Scientist: The target is an archaeal VapC family toxin from a type II toxin-antitoxin system: MSCWVRSAFLRSLSLRGCSGMSRVNFVLDTSVFIEHIVENAPFRSKAEELLRRGMRRETSVFVIPQVLSETLYVSSRIYRFAGVEEFNEKALEYVMWIAESFNVYDPVSLYVNAGELRKRLGIALTDCYVIASAEALGAKAVFARPEKEMLRVMGSVRDVVLFLAET

The starting antibody Fv, numbered sequentially along each chain, is: VH: QVQLVESGGGLVQPGRSLRLSCAASGFDYAQLFSHWVRQVPGKGLEWVSGISYDGNQKVYADFVKGRFTIARDNAKNSLFLQMNSLRAEDTALYYCAKDVALKTSGFIFELVWGQGTTVTVSS VL: AIQMTQSPSSLSASVGDRVTITCRTSQTIDPDLNWYQQKPGKAPKLLIYDVFKLKSGVPSRFSGSGYGTDFTLTISSLQPEDFATYFCQQLGSTPRAFGQGTKVEIK

Modelled complex:
Amino acid sequence: MSCWVRSAFLRSLSLRGCSGMSRVNFVLDTSVFIEHIVENAPFRSKAEELLRRGMRRETSVFVIPQVLSETLYVSSRIYRFAGVEEFNEKALEYVMWIAESFNVYDPVSLYVNAGELRKRLGIALTDCYVIASAEALGAKAVFARPEKEMLRVMGSVRDVVLFLAET
Amino acid sequence: QVQLVESGGGLVQPGRSLRLSCAASGFDYAQLFSHWVRQVPGKGLEWVSGISYDGNQKVYADFVKGRFTIARDNAKNSLFLQMNSLRAEDTALYYCAKDVALKTSGFIFELVWGQGTTVTVSS
Amino acid sequence: AIQMTQSPSSLSASVGDRVTITCRTSQTIDPDLNWYQQKPGKAPKLLIYDVFKLKSGVPSRFSGSGYGTDFTLTISSLQPEDFATYFCQQLGSTPRAFGQGTKVEIK
């Protein structure tokens, strides 16, 4: 077999994530990128595998502009608190790498759909954008771990969200 | 939840040395600075020293430069403050504190504090 | 290094009073300033982060505001458990800067 799923995490998501098979599409939340840049993050290896497979086109990885902006802000603060001298420049380089490496998804209908989700679910607006994007793309919305707000609405979003913490 | 426990405080004569330790436990989401902060009873907080996670950046308040040395041992999850040439004005409660990033609907950046260890410098 | 000065250094107030504490920085800072509450014998506890955002579990009577060099913590109706010392702290700078504290006492 010339292709096989090497990660238990990716096997739990789909055995069809290899080139030449049906693909699972992913829309990544900011928390996945933060797991990727933090050396000791508990789910860093799972984040790395998702990004690597997306770079190799074995899966389709999507990112939305709202997540790019949030990633810049959060990673810049993380680098600053870690003592990185050129912290904002490093954060900008990372965000530009994401935008160049993966599929940026930004249709006009997303703004309406995310607003309706915000109204219905009452969770953070950026999370609504990620979930609405995943619904529109037939993809999974990937977060690092469930937060209290998300847990409250899990019955409504269970079929579209995935958590790195749970795989 | 990061938890911090200081030790090594005590009564010491002026000019002598003490070494403070801080043991960290619990989840550390990001590799951020650790600090020593002191407080004279009834007074404000004074930042003493900070160290980056990799130990390559060490910063000191002017009033302790040349006398105090900060260090860390990441394998043991420990932070240290070597205090030399102690003076009466160094008498204080010494806190270990750590920058922490917490994931919520965004990210919260805060200091997590230990309970402190008392240093008394007198004859 | 950023210097932070709180006003007043202490105040006396009654339960139900509106209390305002200010923190002034020596230069314009990014709006990443925290407020902490410290009770006697206890370590500081975060109340407000990023100038105005309440930490989970903090009562809504606490609020923060400010920009540039002038920042304010307000307690809209003081409660018995609010008698404590309050500190402002600038995030992310090296060295980390603290206000000298404001003690709120019962009248």

How does it sit?

Colleague: All structures and binding effects here are computed, with nothing measured. VH L32, D99 and F109 and VL L91 gather around target F81, on a helix whose R77 and R80 form salt bridges with VL aspartates. VH F107 rests against target I34 and V74, while VH Q31 hydrogen-bonds to N40 in a target loop.

Scientist: What does VH T104E do?

Colleague: It is expected to help, and becomes the running best. Threonine grazes target E147, while glutamate has no stable contact. VL D32 gains a salt bridge to target R77, so the benefit may be indirect.

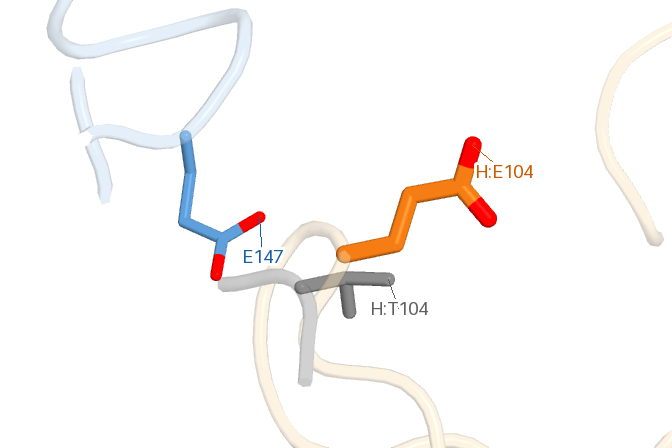
VH T104E near target E147, with the old side chain gray, the new one orange and target residues blue. Here and below, any dashes link polar atoms that lie close in one sampled model; the discussion ignores those that don't recur across predictions.

Scientist: And adding VH S105G + VL D32E?

Colleague: Computed binding goes up, so both stay. Serine only brushes target E149, whereas the glycine backbone hydrogen-bonds to target E147, perhaps through greater flexibility. The longer VL glutamate keeps both arginine salt bridges and also lies against target R77. Either mutation could be responsible.

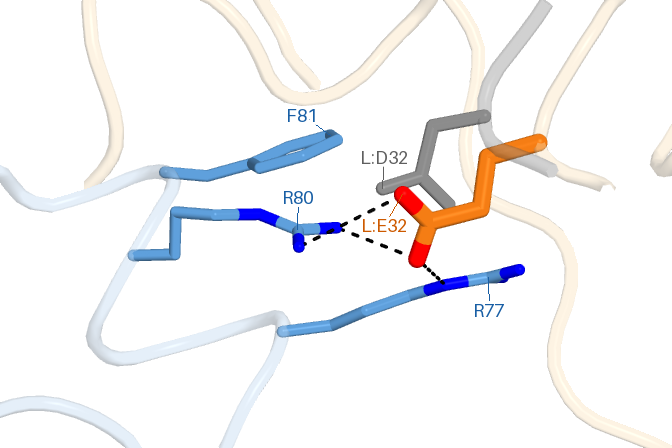
VL D32E with target R77, R80 and F81.

Scientist: What about VH D54S + VH D99F?

Colleague: Predicted affinity is lower, and the pair is dropped. VH 54 has no lasting contact in either form, and VH 99 meets target F81 either way. The contacts don't explain the decline.

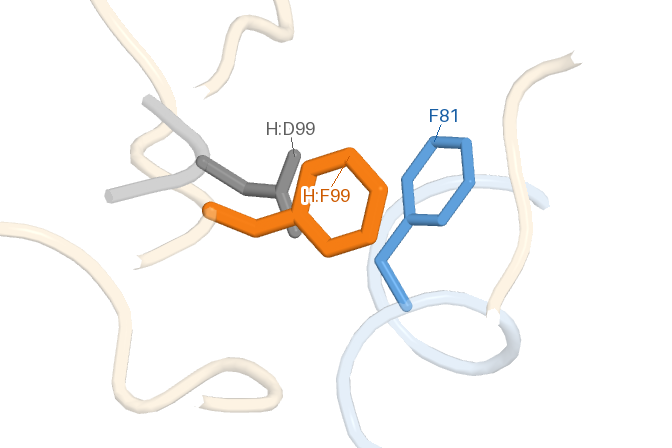
VH D99F beside target F81.

Scientist: How does VH Q31T + VH Q57V + VH K103R + VL L91I fare?

Colleague: Computed binding goes down sharply, so none is kept. Arginine adds salt bridges to target D29 and E70 beyond lysine's with D127 and E147, and VL 91 still meets target F81. However, replacing the glutamines loosens contact with target N40 and removes a hydrogen bond to target G83. Those losses may outweigh the extra charge pairing.

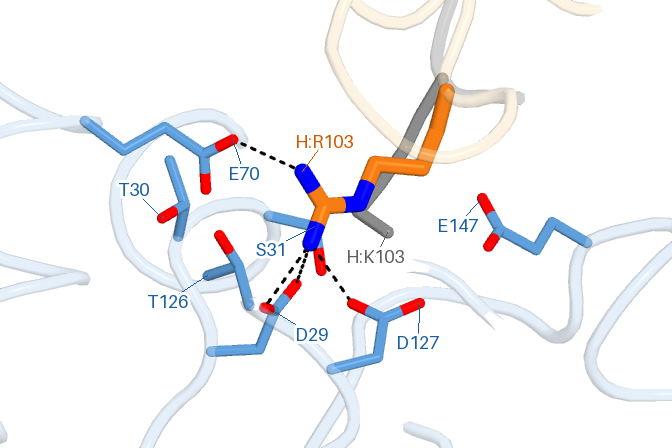
VH K103R among target D29, E70, D127 and E147.

Scientist: And VH L32I + VH S52T + VL L91I?

Colleague: This mutant has higher predicted affinity and becomes the running best. Threonine's extra methyl may explain its closer fit against target A82. VH I32 keeps target F81 and A82 but loses I78, and VL I91 stays against F81. Backbone hydrogen bonds also appear from VH D28 and Q31 to target R145 and N40, respectively. No single mutation can take the credit.

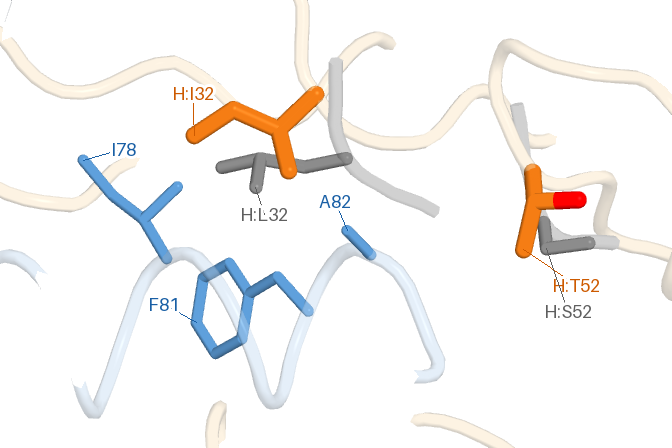
VH L32I + VH S52T with target I78, F81 and A82.

Scientist: What happens with VH Q57D?

Colleague: It is expected to hurt, so glutamine stays. Glutamine touches target G83 and hydrogen-bonds to its backbone. Aspartate does neither, possibly because it is shorter and cannot donate a side-chain hydrogen bond.

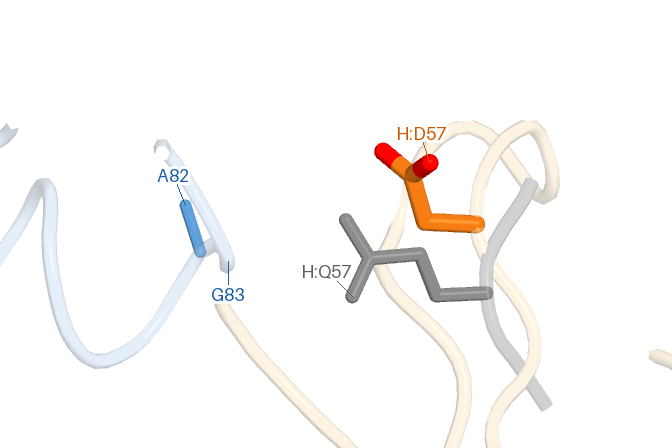
VH Q57D near target A82 and G83.

Scientist: How about VH A30P + VH S34D + VH D99F + VL V51A?

Colleague: Computed binding rises, and all four carry forward. Alanine reaches only target V38, while proline's ring also meets E35 and A41 and may steady the loop. Next door, VH Q31 now bonds to target N40 backbone to backbone. VH 99 remains against target F81, and the other two positions make no regular contact. VH D99F has thus accompanied both a rise and a fall, leaving its own effect unclear.

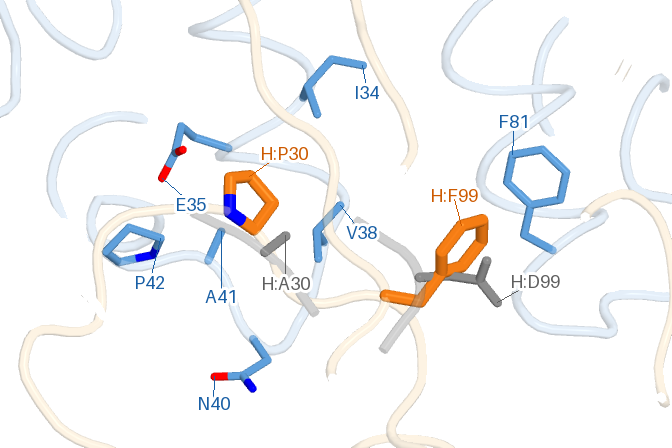
VH A30P + VH D99F with target E35, V38, A41 and F81.

Scientist: What comes of VH Q57V + VL T94F?

Colleague: Predicted affinity is essentially unchanged, and the running best stands. Valine gives up target G83 and just skims A82, while phenylalanine brushes target F81 and G83 where threonine has no steady contact. A small loss and gain may cancel, or neither may matter much.

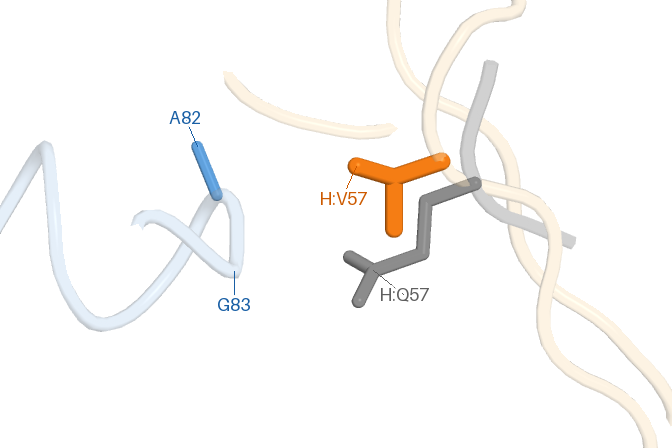
VH Q57V beside target A82 and G83.

Scientist: And VH D28L?

Colleague: Computed binding goes down, so aspartate remains. Light contacts with target P42, F43 and R145 give way to a bond from leucine's backbone to R145. Meanwhile VH Q31 loses its hydrogen bonds to target N40, plausibly the greater cost.

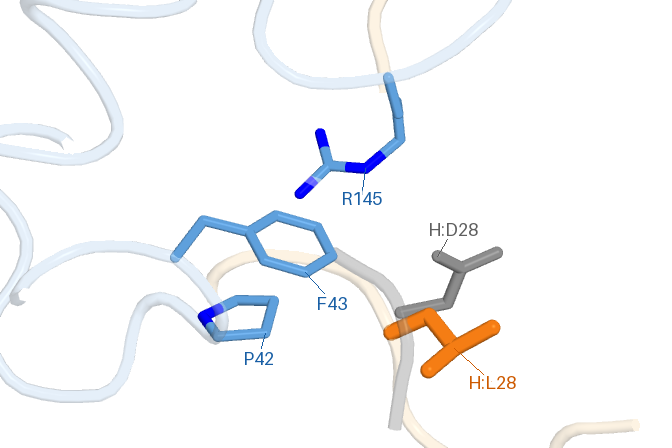
VH D28L with target P42, F43 and R145.

Scientist: What does VH F33P do?

Colleague: It is expected to hurt badly and is discarded. Phenylalanine only grazes target F81 and A82, and proline still grazes F81. But VH P30 loses target E35 and A41, and VH Q31 loses its backbone pairing with target N40. Proline restricts the backbone and lacks an amide hydrogen, so here it probably distorts the loop.

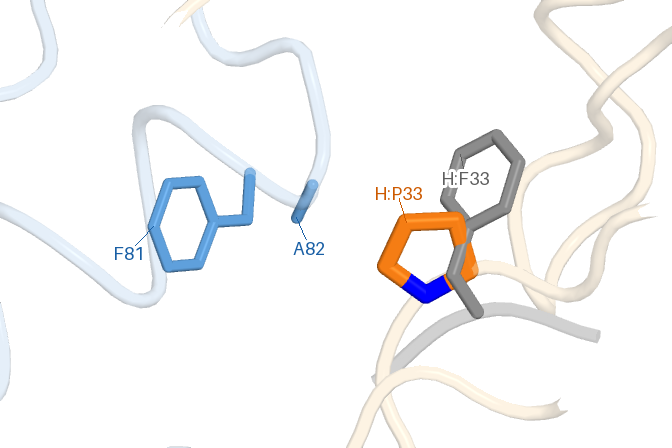
VH F33P near target F81 and A82.

Scientist: What about VH F27I + VH D28F + VH G105D?

Colleague: Predicted affinity is far lower, and the running best holds. VH 27 stays marginal at target P42, and VH 28 trades light contacts for a backbone bond to target R145. VH D105 meets target A124 but loses glycine's bond to target E147, which also loses its salt bridge with VH K103. Another carboxylate may be unwelcome beside this acidic patch, though that change isn't isolated.

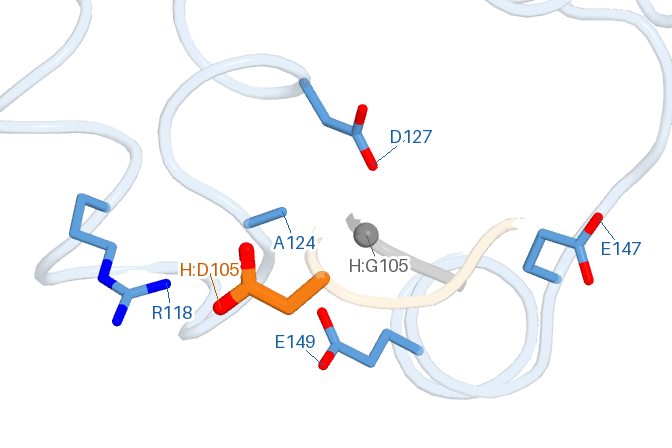
VH G105D with target A124, D127 and E147.

Scientist: And VH Y29S + VH F33I + VH Y53M + VH F99R?

Colleague: Computed binding falls steeply, so none carries forward. The pose shifts and all four positions disengage. The tyrosines' packing against target R145, E39 and N40 disappears, as does that of VH F99 against target F81. Removing so much aromatic surface may unseat the antibody.

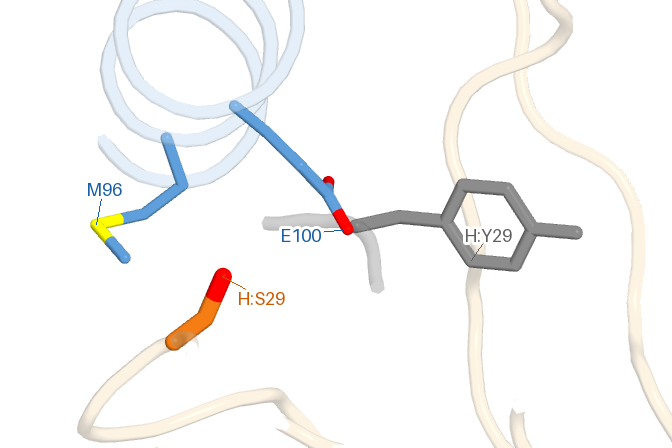
VH Y29S with target M96 and E100, the old binder laid onto the new pose.

Scientist: How does VH I32L + VH G105Q + VH F109N compare?

Colleague: The combination is expected to hurt and is set aside. Leucine swaps target A82 for V38, glutamine loses the backbone bond to target E147, and asparagine abandons target R77, I78 and F81. A small polar group probably covers that helix face poorly.

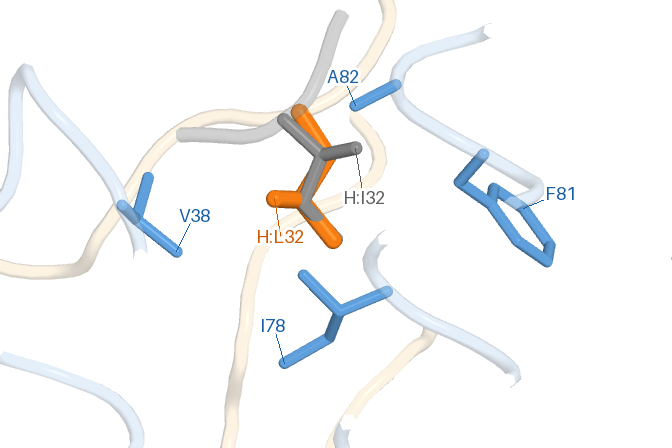
VH I32L among target V38, I78, F81 and A82.

Scientist: What about VL I91V?

Colleague: Predicted affinity drops, so isoleucine stays. Valine is one carbon smaller and scarcely reaches target F81, suggesting that this spot needs the longer side chain.

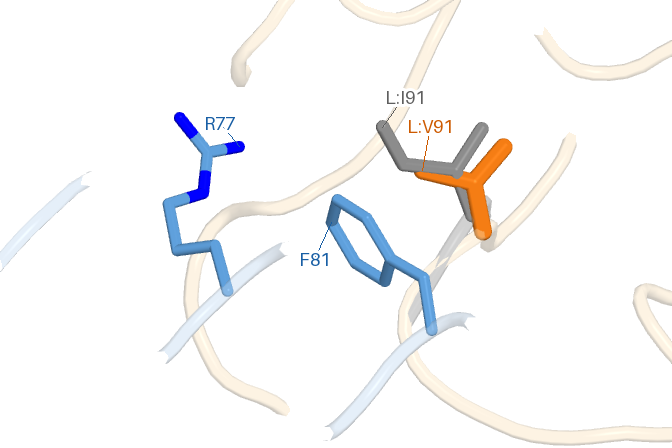
VL I91V near target R77 and F81.

Scientist: And VH F27L + VH Y53N + VH D54N + VH F109L?

Colleague: Computed binding is lower, and the mutant is not kept. Both asparagines hydrogen-bond to target E39, and a nearby like charge is removed. Yet tyrosine's packing on target N40 goes, VH Q31 loses its bonds there, and VH L109 misses target I78. VH 27 still just skims target P42. The losses seem to dominate.

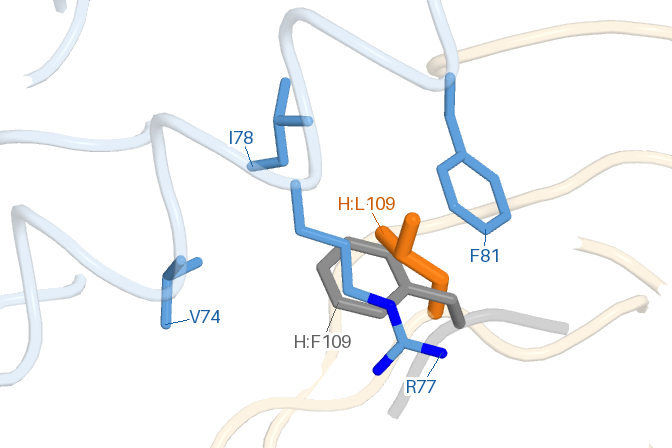
VH F109L with target V74, R77, I78 and F81.

Scientist: Which design is best overall?

Colleague: The one carrying VH A30P + L32I + S34D + S52T + D99F + T104E + S105G and VL D32E + V51A + L91I. Its modelled interface is confident, and its predicted affinity is far above the start's: VH: QVQLVESGGGLVQPGRSLRLSCAASGFDYPQIFDHWVRQVPGKGLEWVSGITYDGNQKVYADFVKGRFTIARDNAKNSLFLQMNSLRAEDTALYYCAKFVALKEGGFIFELVWGQGTTVTVSS VL: AIQMTQSPSSLSASVGDRVTITCRTSQTIDPELNWYQQKPGKAPKLLIYDAFKLKSGVPSRFSGSGYGTDFTLTISSLQPEDFATYFCQQIGSTPRAFGQGTKVEIK

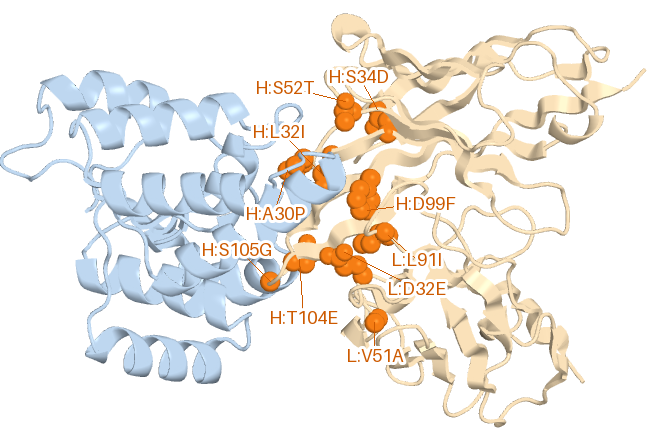
The final complex, with the target pale blue, the binder pale orange and mutated side chains as orange spheres.

Scientist: So what does this target want?

Colleague: The predictions favor hydrophobic side chains around target F81, supplied by VH I32, F99 and F109 and VL I91, with aromatic VH F107 against target I34 and V74. They favor acids at VL 32 and 50 facing the target's R77 and R80 patch, and positive VH K103 facing target D29, D127 and E147, with glycine at VH 105. VH P30, Q31 and Y53 hold the region around target N40 through ring packing and hydrogen bonds.

They disfavor proline at VH 33, leucine at VH 28, aspartate at VH 57 and valine at VL 91. Less certainly, since those mutations come in groups, they argue against enlarging VH G105 or stripping out the interface aromatics.